Designing a minibinder against a Treponema pedis nuclease domain protein

The target was a PD-(D/E)XK nuclease domain-containing protein from Treponema pedis, and the sequence used may represent just one of its domains. The binding site was mainly helical, with hydrophobic side chains lying among charged and polar ones.

Target sequence: MPEYLSKKAVGEFFVGRFVEDIESGNVEEFMRRLTAVISGLPYSCADKTNSEMRERDYHIALYLVFTLMGQYTQTEVHSLKGRADCIVETEESVYVFEIKLLEKGSAEEALEQIKERGYGEKYRAKNKSIKLIGVAFDEKKENLGEWKMESA

Starting binder, 91 residues: QKLYDVLKDVGKKFGFSEEDVEEGLEKFERIFESYFENGGGLEEFLEEAAEELAKIKSKDVKFIFRLLIILFLGATNNFRNFLYNDIKKKN

The predicted pose of the binder on its target:
């Protein structure tokens, strides 16, 4: 392996940009990168008309990205039917994502659901900024759609 | 092998056989190593990746391999170009 790889885990090489984005607070670029990963997925893992099989592909991609990030950050991933709930803790902030996959709902509704479920409450004692990020799914784009962030 | 352990866990969670996960990763690792041995030639990497992707018959192996390619491209700041070209190929 080249010197570059021996200095960093292969997983860190893959998700280093994601970690860098979120640690610097660049949520815009983080979301663009997630959207790009999903855009690259082959629809042919399943029948294109089978929404559950495409949802599986989206879950796999998101689960892999966040789980690899968890090797280098404190990250929790809850893969649920119709959505992915992810919590990423950085030195300064805790980001609580609700990412809808093929489930109808606005980014604003996703934010309200984070609040109702109390996902970020256990982090309040950590003296860190808590940011809630609701992400809608855009069926026409077959990808992540609008997203909204709110400080808690 | 943190990447392999994560991919194995992903495979178990989403119903990929361990054999398919290992095959997808091994195919990616060969091309990944070639990229660094050849001085980081991105065009050569993409040509090899496309050739290997076309040979893969298993949908699961193909999915794993393609996902690793996508993540690699993001790590090399060529993510935008890959997406643009991939979108053009789909249409």

All structures were generated by models, and every effect on binding was computed from them rather than measured. Each variant was made from, and compared with, the best design so far, called the parent.

1. R66Y, in binder helix 4, was predicted to weaken binding greatly. Arg66 had rested against target Pro42, whereas the tyrosine variant could not be placed on the target with confidence. A rigid, neutral ring may have been a poor substitute for a flexible, charged chain, but no contacts were available to test this.

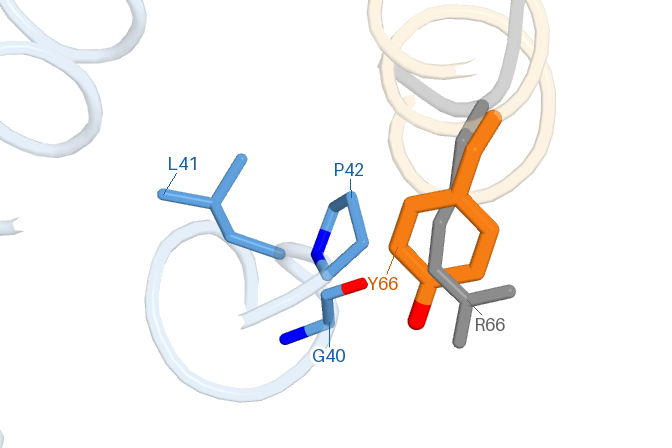
R66Y near target Gly40, Leu41 and Pro42, overlaid on the parent's pose, with the old side chain gray, the new one orange and target residues blue. These views use one predicted model apiece and draw its polar contacts as dashes; the text follows the consensus of the predictions, so the two can differ.

2. D60E and F72Y were made together in helix 4, and the modelled interaction got weaker. Asp60 had grazed target Arg56, while Glu60 found no stable partner. Tyr72 kept the phenylalanine's contact with target Phe13 and added Phe14, but the binder shifted and its Phe32 left target Leu5. A hydroxyl among hydrophobic rings may have been costly, although the two changes could not be separated.

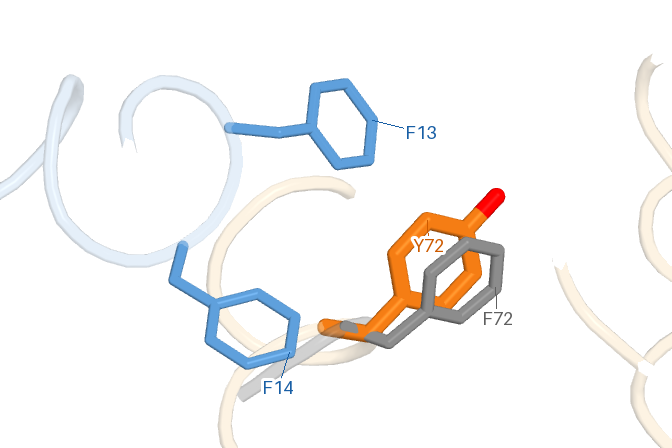
F72Y beside target Phe13 and Phe14.

3. With K90H, in helix 5, the binder was predicted to bind worse. Neither lysine nor histidine touched the target consistently. The pose moved, separating binder Val6 from target Gln71 and binder Phe36 from target Leu5, but local contacts did not explain why.

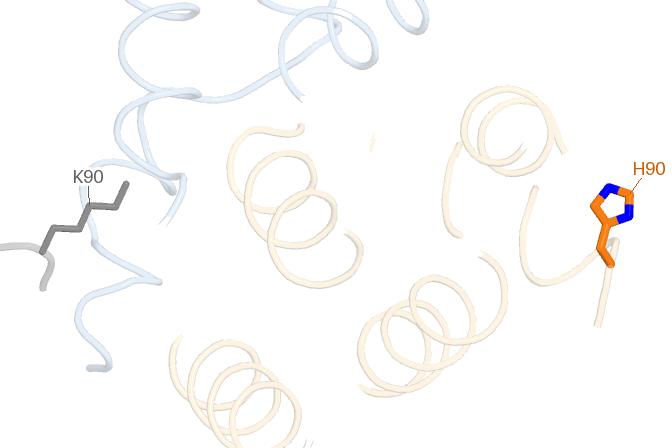
K90H, with the parent overlaid on the new pose and no target residue close enough to show.

4. L83A, also in helix 5, was predicted to stabilize the complex. Leu83 had leaned on target Ala36, and the short alanine made no lasting contact. Elsewhere, binder Phe32 and Glu33 reached target Tyr4, and binder Arg80 no longer lay near the like charge of target Arg32. Removing bulk may have let the binder settle more favorably. This variant became the parent.

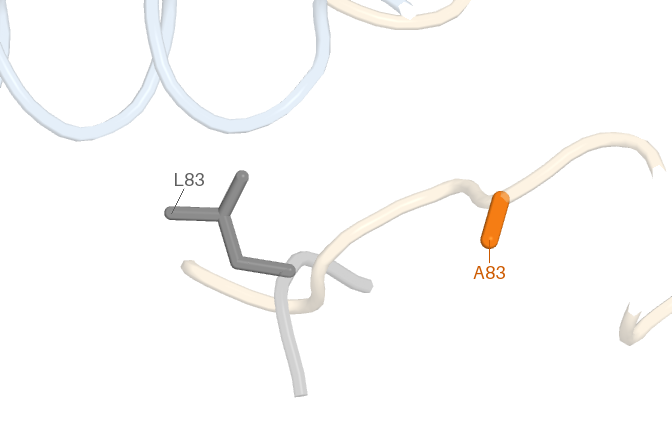
L83A, with the parent overlaid on the new pose and no target residue within drawing range.

5. F79A, in the same helix, was predicted to destabilize the complex. Phe79 had covered target Arg33 and Ala36, whereas alanine only brushed Ala36. The ring probably buried surface that a methyl group could not reach, and the parent was retained.

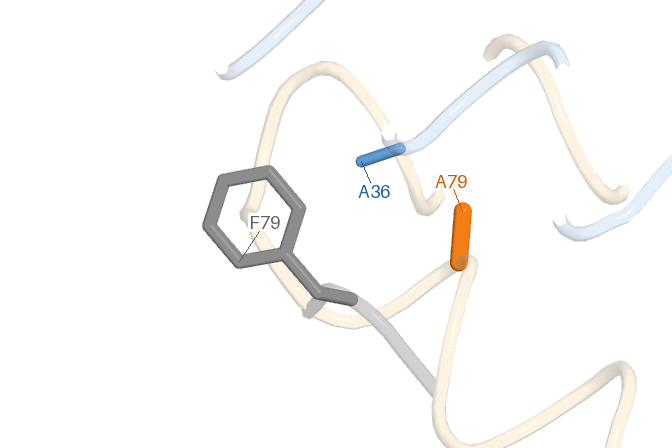
F79A beside target Ala36, with the parent overlaid on the new pose.

6. The modelled interaction got weaker with L3I, in helix 1. Isoleucine kept the leucine's contacts with target Phe14 and Leu68 and added Val10, yet binder Phe32 and Glu33 both lost target Tyr4. Branching closer to the backbone may have altered how the helices sat, so an added local contact was no guarantee of a better interface.

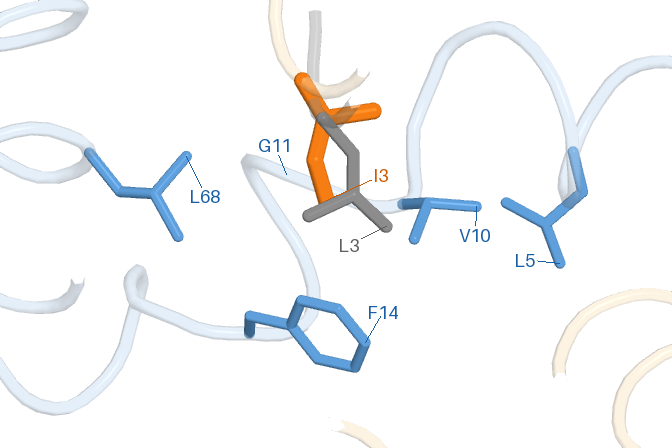
L3I among target Leu5, Val10, Gly11, Phe14 and Leu68.

7. K2S and F16I, both in loops, were together predicted to strengthen binding. Lys2 had skimmed target Lys8 and Gln71, while Ser2 sat against target Ser6. At position 16, the contact moved from target Ile60 to Arg56. Binder Tyr4 and Glu29 also gained hydrogen bonds to the backbone of target Leu5 and Tyr4, respectively. Removing a positive charge near Lys8 may have helped, but neither change was tested alone. Both were carried forward.

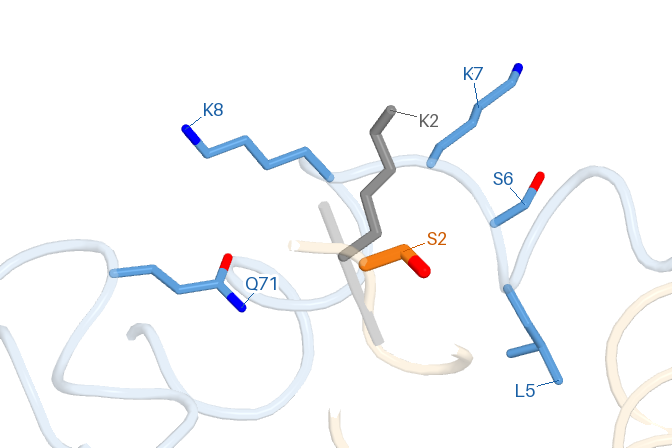
K2S with target Leu5, Ser6, Lys7, Lys8 and Gln71.

8. L67Q, in helix 4, was predicted to destabilize the complex severely. Leu67 had nestled against target Ala61 and Leu64. Glutamine made only glancing contact with these and with Val37 and Leu41. The likely cost was placing a polar amide in a hydrophobic pocket that offered little hydrogen bonding in exchange for lost water.

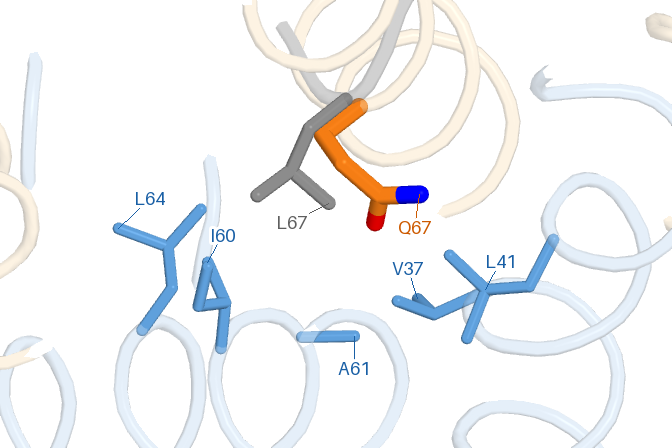
L67Q among target Val37, Leu41, Ile60, Ala61 and Leu64.

9. A variant combining V10I in helix 1 with A75I in helix 4 was predicted to bind worse. Ile10 touched target Ile60, Tyr63 and Leu64, just as valine had. Ile75 still met target Phe13 and Phe14 but lacked the alanine's backbone hydrogen bond to target Arg17. Extra bulk may have crowded the interface, though this pair could not show at which position.

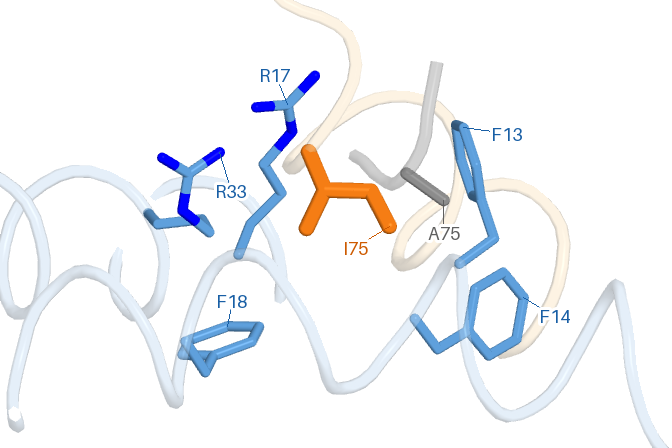
A75I with target Phe13, Phe14, Arg17, Phe18 and Arg33.

10. K62R, in helix 4, was predicted to strengthen binding. Neither side chain held a persistent contact with the target, so the effect appeared indirect. Binder Asp9 gained packing and a hydrogen bond with target Tyr63, and binder Phe14 regained a backbone hydrogen bond with target Arg56, while some other contacts lapsed. How the arginine brought this about was unclear. The variant became the parent.

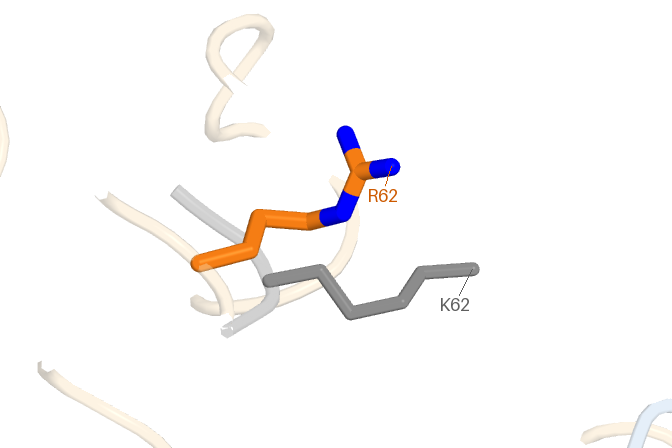
K62R, with no target residue near enough to appear.

11. R66Y in helix 4 was paired with N91D at the C-terminus, and the modelled interaction got much weaker. Arg66 had lain against target Tyr43. Tyr66 instead touched target Gly40, Leu41 and Pro42 and hydrogen-bonded to the Gly40 backbone. Asp91 lost the asparagine's contact with target Ala46. The changes were not separated here, but the result agreed with variant 1 in suggesting that tyrosine suited position 66 poorly, despite its new contacts.

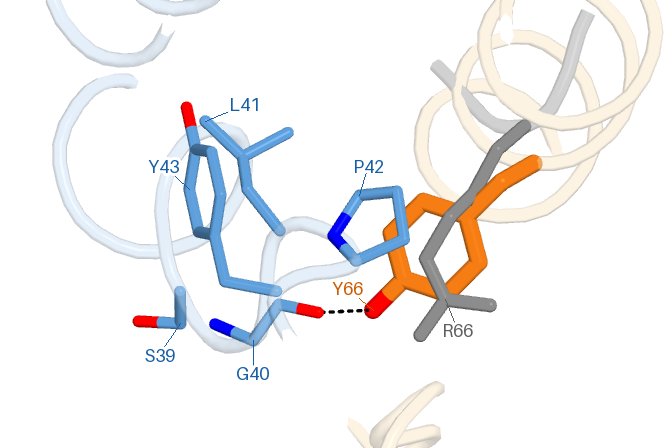
R66Y beside target Ser39, Gly40, Leu41, Pro42 and Tyr43.

12. On its own, A75I in helix 4 was predicted to weaken binding sharply. Isoleucine kept the backbone hydrogen bond to target Arg17 and added packing on target Phe13 and Phe14, so loss of that bond could not be the general explanation. Further along the helix, binder Phe63 lost target Met53 and Ala61. The larger side chain may have wedged the helix out of its preferred seat.

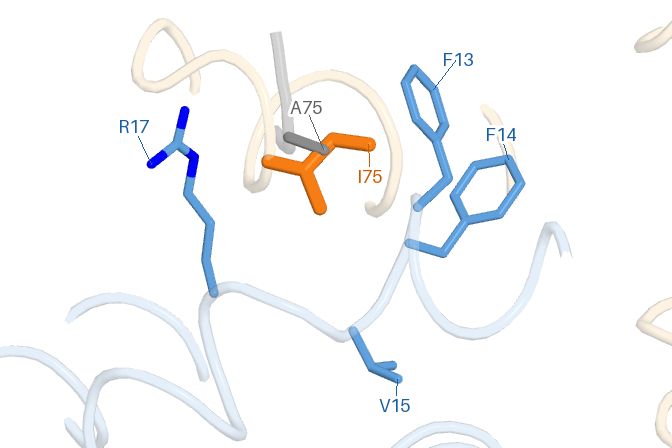
A75I against target Phe13, Phe14, Val15 and Arg17.

13. With L67H, in helix 4, the binder was predicted to bind far worse. Leucine had reached target Leu41, Ala61 and Leu64, but histidine retained only Leu41, and nearby binder Ile70 lost its own contact with that residue. As with glutamine, a polar side chain seemed ill suited to this pocket.

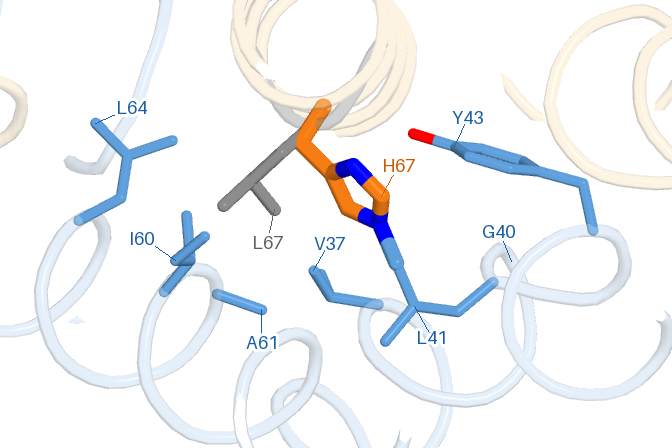
L67H with target Val37, Gly40, Leu41, Tyr43, Ile60, Ala61 and Leu64.

14. A83I, in helix 5, was predicted to destabilize the complex. Isoleucine reached target Tyr43 where alanine had had no regular partner, but binder Asp9 lost its hold on target Tyr63. Since alanine had also outperformed leucine, bulk here appeared to cost more elsewhere than it gained locally.

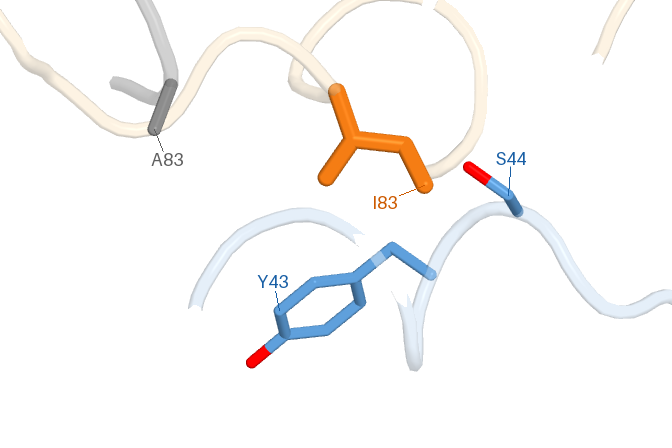
A83I near target Tyr43 and Ser44, with the parent overlaid on the new pose.

15. The modelled interaction got far weaker with A75V, in helix 4. Like isoleucine in variant 12, valine kept the backbone hydrogen bond to target Arg17 and added contacts with target Phe13 and Phe14, while binder Phe63 lost target Met53. Even this smaller branched residue seemed too large, and its lower helix propensity relative to alanine may have contributed.

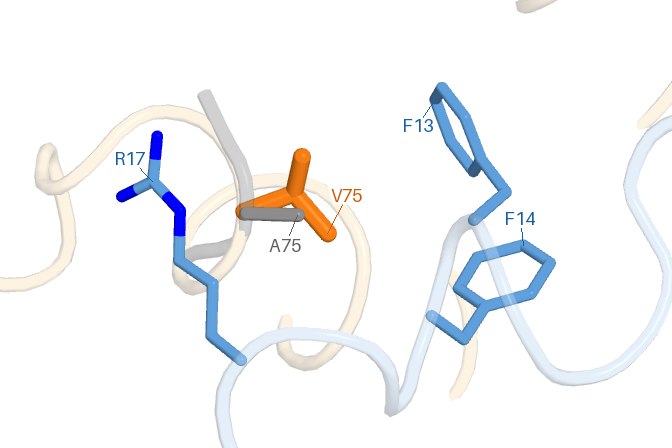
A75V beside target Phe13, Phe14 and Arg17.

16. L67V, in helix 4, was predicted to leave binding about the same. Valine preserved the leucine's contacts with target Leu41, Ala61 and Leu64. Set beside glutamine and histidine, this suggested that the pocket depended more on hydrophobic character than on exact length. The parent kept Leu67.

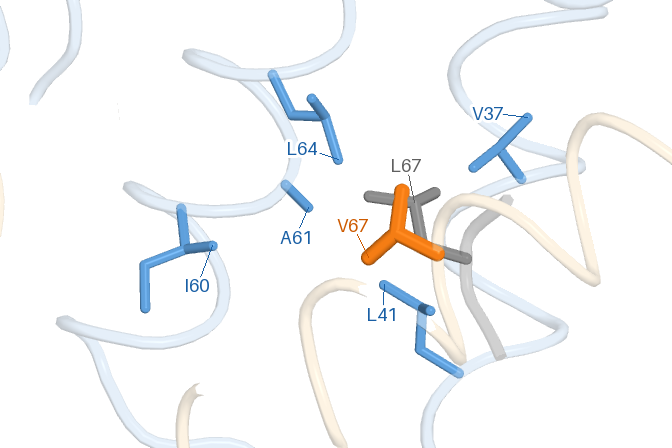
L67V among target Val37, Leu41, Ile60, Ala61 and Leu64.

17. R66H and L71E, both in helix 4, were predicted to weaken binding drastically. In the parent, Arg66 met target Tyr43, and Leu71 sat among target Phe14, Phe18, Val37 and Val65. The variant had no reliable bound arrangement. Burying a carboxylate in that hydrophobic cluster was a plausible cause, but replacing Arg66 had also gone badly before, so neither change could take the blame alone.

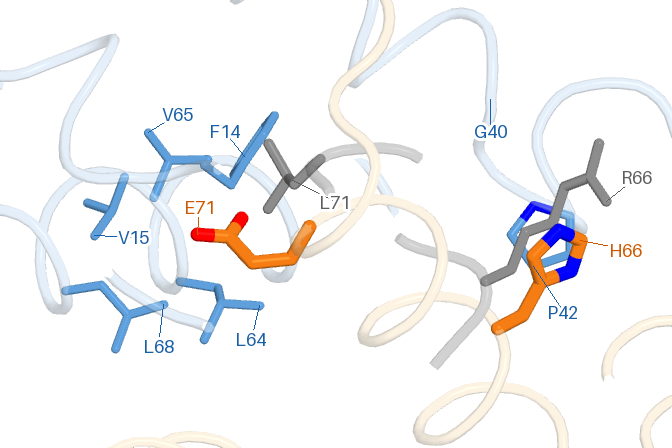
L71E and R66H with target Phe14, Val15, Gly40, Pro42, Leu64, Val65 and Leu68.

18. The variant carrying L68F, in helix 4, was predicted to bind worse. Binder Leu68 had fitted against target Phe14 and Leu64, whereas phenylalanine met the target's own Leu68 instead. The binder moved, making some new contacts but losing those of its Leu3 with target Phe14 and its Asp9 with target Tyr63. The ring was probably too bulky for the space that leucine had filled.

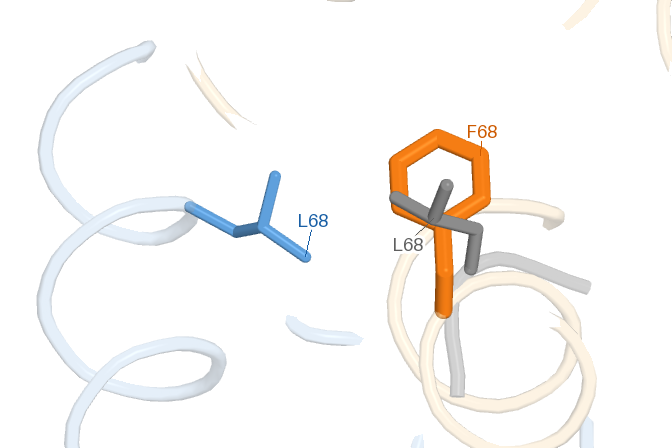
Binder L68F beside target Leu68, with the parent overlaid on the new pose.

The best design was variant 10, which carried K2S, F16I, K62R and L83A. It was predicted to bind far better than the starting binder, and its interface was modelled with confidence.

Final sequence: QSLYDVLKDVGKKFGISEEDVEEGLEKFERIFESYFENGGGLEEFLEEAAEELAKIKSKDVRFIFRLLIILFLGATNNFRNFAYNDIKKKN

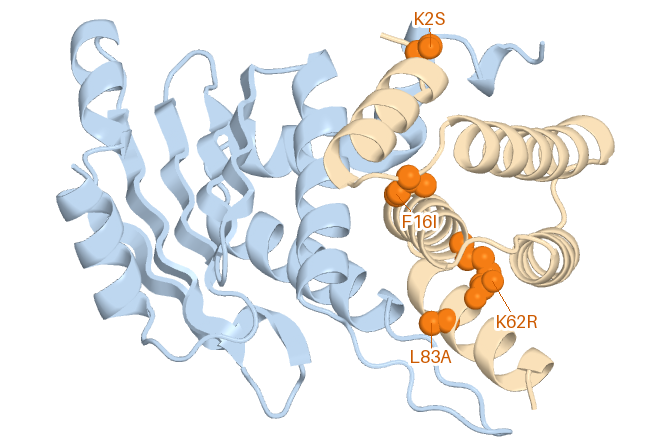
The final complex, with the target pale blue, the binder pale orange and the changed side chains as orange spheres.

The predictions favored a binder anchored by hydrophobic side chains on helix 4. Position 67 needed an aliphatic residue, leucine or valine, against target Leu41, Ala61 and Leu64. Leucine was preferred to phenylalanine at 68, and binder Phe63, Ile70, Leu71 and Phe72 completed this face, although none was varied alone. On the flanks, the models favored Leu3 against target Val10 and Phe14, and the ring of Phe79 over target Ala36 and Val37. Polar contacts edged the final interface, linking binder Asp9 to target Tyr63, binder Asp60 to target Arg54 and Arg56, and the backbone of binder Ala75 to target Arg17.

Elsewhere the predictions favored alanine at binder positions 75 and 83, arginine at 62 and 66, and Ser2 with Ile16 as a pair. They argued against polar side chains at 67, branched ones at 75, bulk at 83, tyrosine at 66 and, less certainly, a charge at 71.